Mutations in a minibinder against an OmpA family protein

A tyrosine presents its broad aromatic ring among small alanines on a helix of the target, an OmpA family protein from Candidatus Accumulibacter. A 92-residue minibinder is modelled against this surface. Every structure and every effect on binding described here is predicted by computation, not measured.

Target sequence: MPPYLRLRLICLAGAILLSACTTIDQPVSEPVTVREPVPVTPAVPNTPFADEPEKRTVYFGFGEARIGHEGVVVLRENALHLKNDSQLIVTLVGHTDNLGSAAYNLAVADKRIEAVNDKLRSLGVAKNQLRRLPLGSEQSNKEACDSEACRQTMRKVELVYERR

Starting binder sequence: DDDDDDDFYDYLYQFYQFKQYGPGSRREYRRMYRKLMRLFYKRYRRQIRRRLNDDDDDDEEIIQLRIRFRRIFRALRKEFREYMAKAEKEQQ

The tyrosine is Tyr104. The binder's first helix lies against it, while the third runs past Ala103, Leu106 and Ala107 toward a charged patch formed by Asp110, Glu114 and Arg132. Residues numbered 100 or higher belong to the target, and lower numbers belong to the binder unless stated otherwise. Each mutant is made from and compared with the working design, the best so far, which is initially the starting binder.

1. Tyr13→Met replaces a first-helix ring that rests against Tyr104. The mutation is predicted to weaken binding and is dropped. Methionine still reaches Tyr104, but the binder moves and Arg71 leaves Leu106. A flexible chain probably supports the target's ring less well than another ring does.

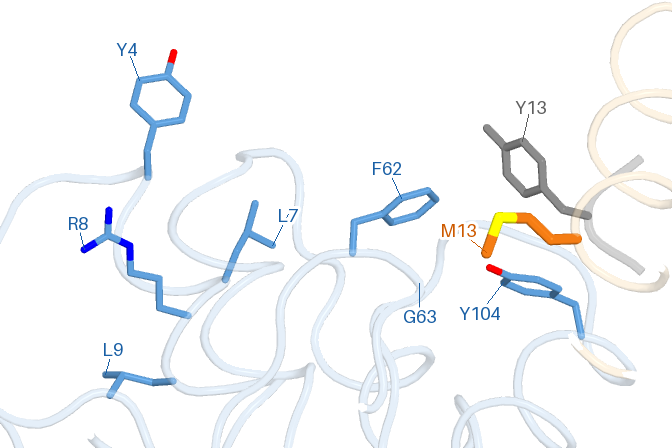
Tyr13→Met near target Tyr104 and Phe62, with the old side chain gray, the new one orange and target residues blue. Dashes in these pictures mark polar contacts in a single prediction; the text goes by what most predictions agree on, which may be fewer bonds.

2. Arg68→Leu changes a third-helix residue that forms salt bridges with Asp110 and Glu114 and lies against Pro134 and the like-charged Arg132. The calculation disfavors it. Leucine touches Asp110 and Pro134 in an altered pose but cannot pair with either acid. Those salt bridges apparently outweigh any repulsion from Arg132.

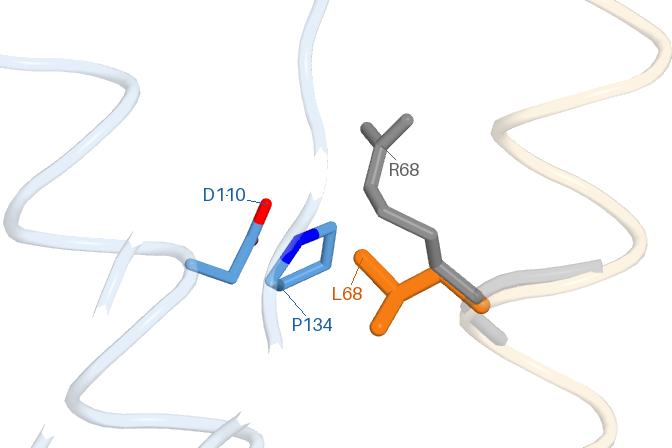
Arg68→Leu with target Asp110 and Pro134, the old binder superposed on the new pose.

3. Tyr13→Asp + Lys19→Leu + Glu79→Met alters the ring beside Tyr104, a loop residue with no stable contact, and a third-helix glutamate that hydrogen-bonds to Ser101 and the backbone of Ala102 and Ala103. Predicted binding is much weaker, and the binder can no longer be placed reliably. Losing both an aromatic contact and a polar anchor is a plausible cause, though their shares cannot be separated.

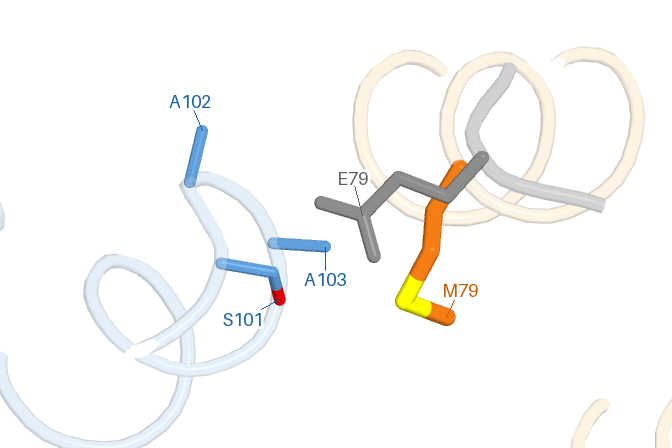
Glu79→Met with target Ser101, Ala102 and Ala103.

4. Ile72→Thr acts on the middle of the third helix, where isoleucine sits against Leu106, Ala107 and Asp110. This mutant is strongly disfavored. The binder is displaced, and threonine only grazes Leu106. A smaller, polar side chain seems a poor match for this largely nonpolar patch.

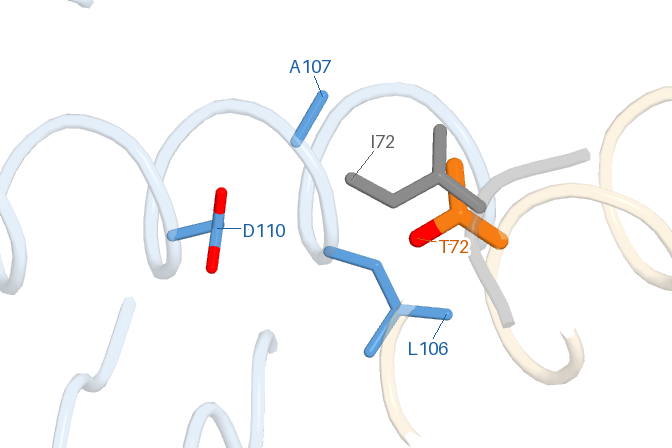
Ile72→Thr with target Leu106, Ala107 and Asp110.

5. Tyr9→Phe + Arg50→Tyr + Glu61→Ser spans all three helices. Tyr9 lies against Ala107 and Lys111 and hydrogen-bonds to the Ala107 backbone, Arg50 brushes Asp118, and Glu61 pairs with Arg132. The combination is predicted to weaken binding. As the binder resettles, Phe9 keeps the ring contacts without the hydrogen bond, and neither Tyr50 nor Ser61 engages the target. The lost salt bridge may matter, but it is not tested alone.

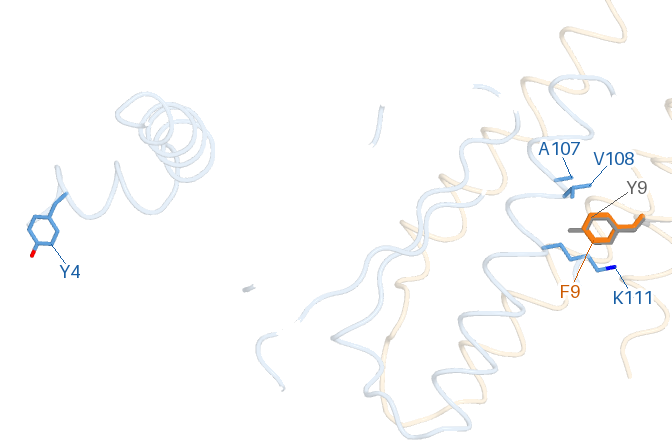
Tyr9→Phe with target Ala107, Val108 and Lys111.

6. Leu12→Val shortens another first-helix neighbor of Tyr104. The calculation disfavors it by a large margin. Valine touches Tyr104 and Ala107, but in a changed pose that breaks the Arg51–Glu114 salt bridge and separates Arg71 from Leu106 and Ile72 from Ala107. Leucine's length may set the spacing that these other contacts need.

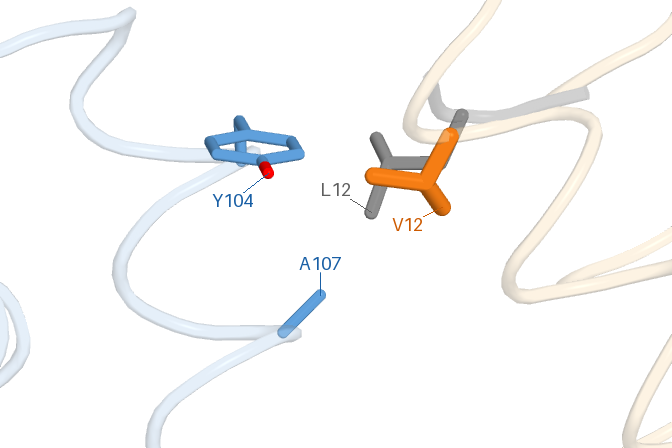
Leu12→Val with target Tyr104 and Ala107, the old binder superposed on the new pose.

7. Tyr9→Phe + Glu61→Asp + Arg70→Lys removes the hydroxyl bonded to the Ala107 backbone, shortens the acid paired with Arg132, and exchanges a third-helix residue with no lasting contact. The mutant is predicted to strengthen binding and becomes the working design. In the adjusted pose, Phe9 reaches Val108 as well as Ala107 and Lys111, Asp61 keeps the salt bridge, and Asp58 meets Lys127. Since mutant 5 also has Phe9, the ring cannot take the credit alone; retaining an acid at position 61 may be part of the difference.

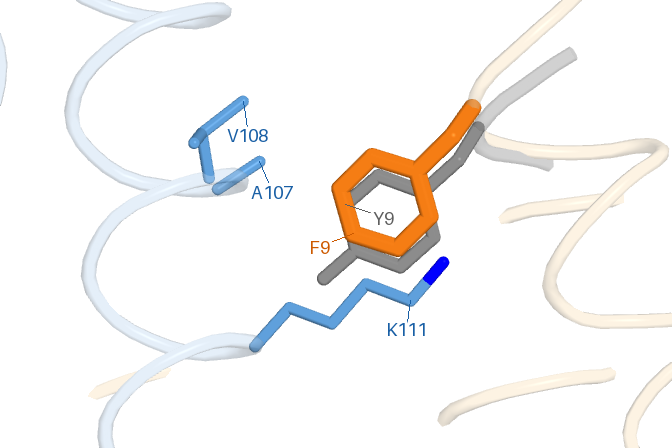
Tyr9→Phe with target Ala107, Val108 and Lys111, the old binder superposed on the new pose.

8. Phe9→Trp + Phe69→Asn + Lys70→Leu enlarges the ring on Ala107, Val108 and Lys111 and changes two third-helix residues, of which only Phe69 skims the target, at Asp110. Binding is predicted to weaken sharply. Tryptophan keeps the same partners, but the binder moves, Arg51 loses Glu114, and Asp5 comes close to that like-charged residue. The bulkier ring could be responsible, as could a loss of support from Phe69 within the binder.

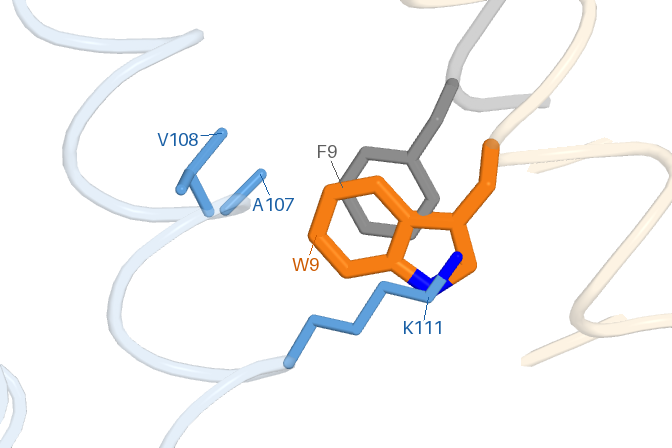
Phe9→Trp with target Ala107, Val108 and Lys111.

9. Asp54→Glu + Glu79→Asp lengthens a loop acid paired with Lys127 and shortens the acid hydrogen-bonded to Ser101. The pair is disfavored by the calculation. Both interactions survive, so the contacts do not explain the result.

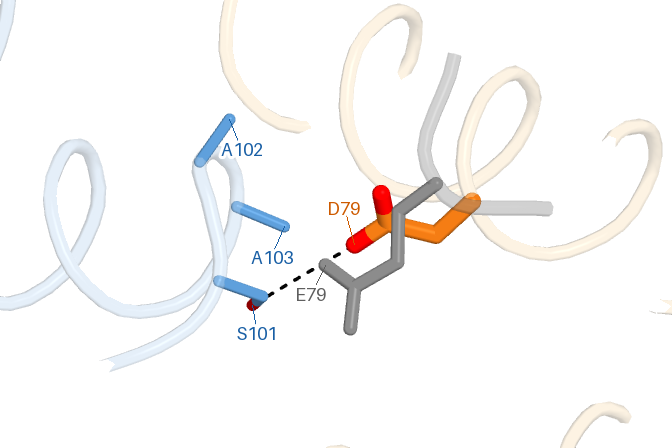
Glu79→Asp with target Ser101, Ala102 and Ala103.

10. Tyr41→Phe + Glu79→Ser changes a second-helix residue with no regular target contact, along with the partner of Ser101. A large loss of binding is predicted. Neither new residue holds the target, the binder is repositioned, and Asp58 leaves Lys127. Serine is probably too short to replace the glutamate, although an effect of Phe41 on the fold cannot be excluded.

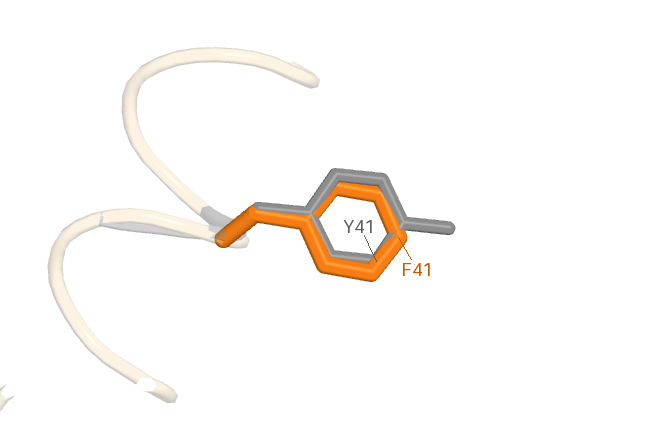
Tyr41→Phe, the old binder superposed on the new pose, with no target residue near enough to draw.

11. Ala75→Ile enlarges a small third-helix residue facing Ala103. The mutation is predicted to weaken binding. Isoleucine adds contact with Ala102, but the Asp54–Lys127 and Asp61–Arg132 salt bridges disappear. Branching next to the backbone may fit awkwardly here and cost more than the added contact provides.

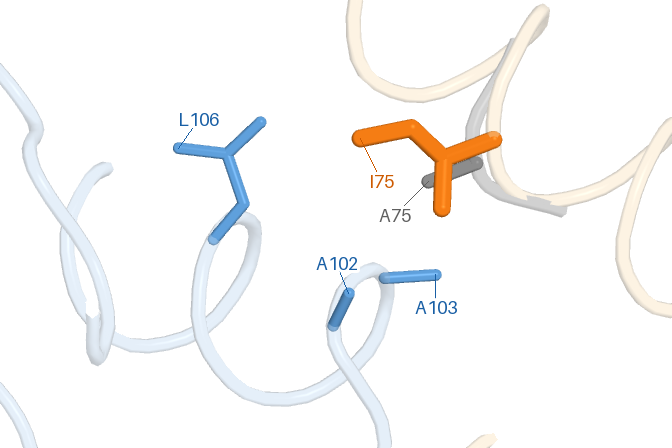
Ala75→Ile with target Ala102, Ala103 and Leu106.

12. Arg43→Tyr replaces a second-helix residue in marginal contact with Asp110 and Lys111. Predicted binding is essentially unchanged, and the working design keeps its arginine. Tyrosine finds no steady partner. Elsewhere, hydrogen bonds form from Asp56 to Lys127 and from Glu79 to Ala102, while Asp61 loses Arg132. Position 43 appears peripheral.

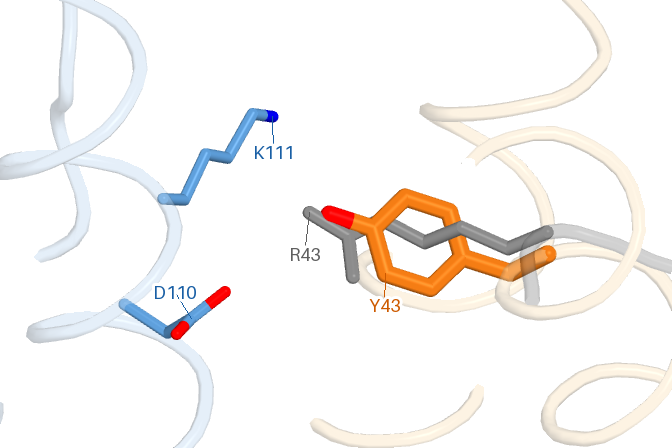
Arg43→Tyr with target Asp110 and Lys111.

13. Ile72→Val trims one carbon from the residue lying against Leu106 and Ala107. The calculation disfavors the change. Valine retains both partners, though the binder sits differently. Together with the larger penalty for threonine in mutant 4, this suggests that position 72 benefits from both nonpolar character and the full reach of isoleucine.

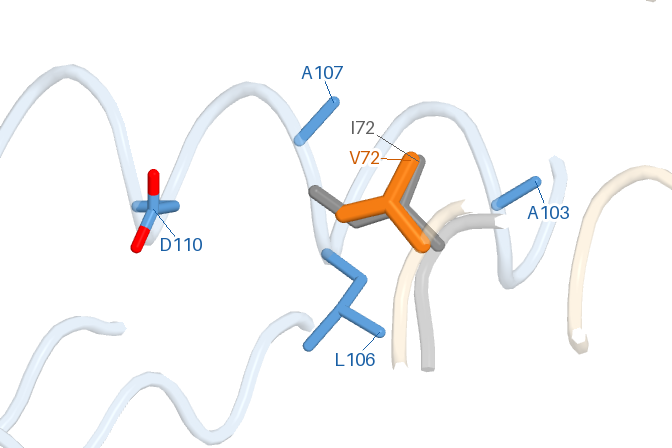
Ile72→Val with target Ala103, Leu106, Ala107 and Asp110.

14. Arg66→Met + Glu79→Ala changes a third-helix residue without a stable contact and removes the carboxylate bonded to Ser101. The mutant is predicted to bind far more weakly. Ala79 makes no persistent contact, and Tyr16 loses its hydrogen bond to the Gly100 backbone. Met66, Tyr41 and Tyr44 meet the target's hydrophobic N-terminal stretch, around its Ala13, Leu17 and Leu18, but this does not compensate. As in mutant 10, losing Glu79 is a likely but unisolated cause.

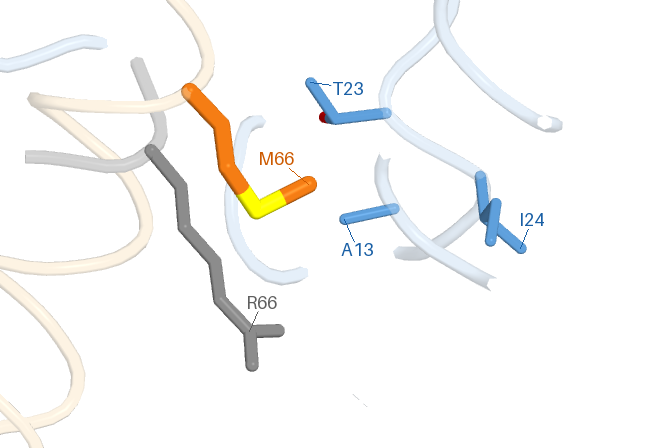
Arg66→Met with target Ala13, Thr23 and Ile24.

15. Ala75→Leu returns to the small residue opposite Ala103. It is favored by the calculation and joins the working design. Leucine covers Ala102, Ala103 and Leu106, and Glu79 regains its hydrogen bond to the Ala102 backbone. Unlike its isomer in mutant 11, leucine branches farther from the backbone, which probably lets it reach Leu106 without disturbing the distant salt bridges.

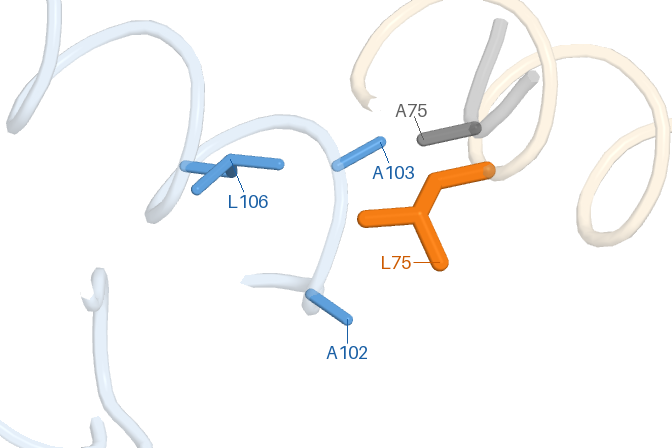
Ala75→Leu with target Ala102, Ala103 and Leu106.

16. Arg71→Tyr replaces a third-helix side chain that lies along Leu106 and hydrogen-bonds to the Pro134 backbone. The mutation is predicted to weaken binding greatly. Tyrosine keeps the Leu106 contact but loses the hydrogen bond, and a new Asp58–Lys127 salt bridge does not make up for it. Arginine likely suits this spot because it combines a nonpolar stem with a hydrogen-bond donor at its tip.

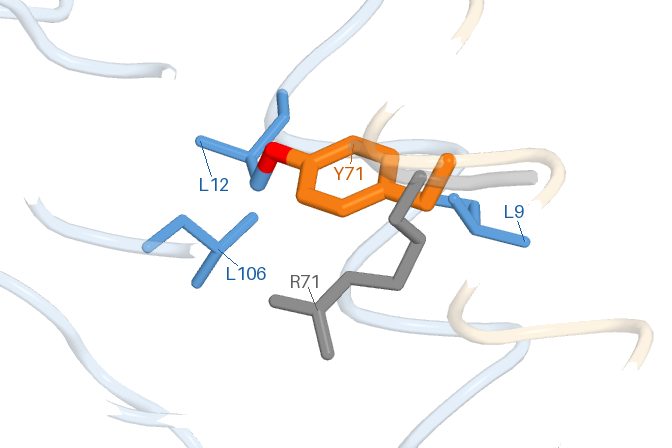
Arg71→Tyr with target Leu106, Leu9 and Leu12, the old binder superposed on the new pose.

17. Tyr16→Ser + Gln64→Glu removes a first-helix ring resting on Gly100 and Ser101 and adds a charge at a third-helix position with no consistent contact. The calculation favors the pair, and both mutations are kept. Ser16 only brushes Ser101, whereas Glu64 lies against Arg132 and takes over the salt bridge from Asp61. Arg68 also settles against Asp110, while Glu79 loses some contact with Ala102 and Ala103. The new charge pair is a plausible source of the gain, but neither mutation is tested alone.

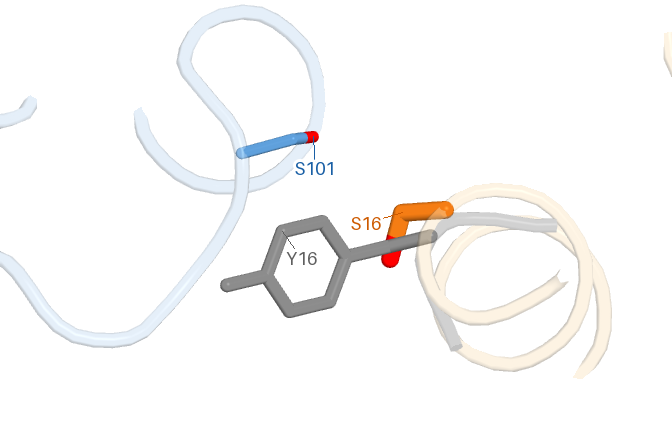
Tyr16→Ser with target Ser101, the old binder superposed on the new pose.

Mutant 17 is the best design overall. It carries Tyr9→Phe + Tyr16→Ser + Glu61→Asp + Gln64→Glu + Arg70→Lys + Ala75→Leu. It is predicted to bind far more strongly than the starting binder, and its interface is modelled with confidence.

Final binder sequence: DDDDDDDFFDYLYQFSQFKQYGPGSRREYRRMYRKLMRLFYKRYRRQIRRRLNDDDDDDEDIIELRIRFKRIFRLLRKEFREYMAKAEKEQQ

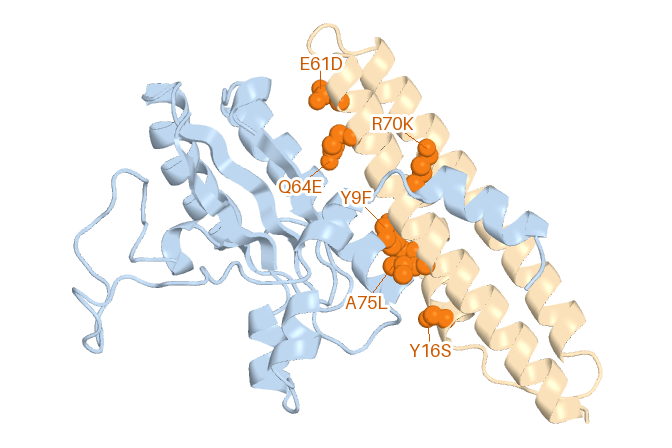
The final complex, with the target pale blue, the binder pale orange and side chains that differ from the start shown as orange spheres.

For this target, the predictions favor closely fitted nonpolar side chains along the Tyr104 helix. Leu12 and an aromatic residue at position 13 meet Tyr104, with Tyr13 also reaching the target's Phe62. Phe9, kept as part of a combination, covers Ala107, Val108 and Lys111. Ile72, Leu75 and Leu76 cover the surface formed by Ala102, Ala103, Leu106 and Ala107.

Around this core, the predictions favor long polar side chains and complementary charges. Arg68 pairs with Asp110 and Glu114, Arg51 also meets Glu114, and Arg71 reaches across Leu106 to the Pro134 backbone. Acids at positions 56, 61 and 64 face Arg121, Lys127 and Arg132, respectively. Glu79 hydrogen-bonds to Ser101 and the Ala103 backbone, and every mutant replacing it is disfavored, although each carries other changes too.

The calculations argue against shortening Leu12 or Ile72, making position 72 polar, using isoleucine at position 75, or giving up the ring at 13 or the arginines at 68 and 71. Added contact alone is a poor guide, since the predictions tend to favor it only when the surrounding salt bridges and hydrogen bonds are preserved or replaced.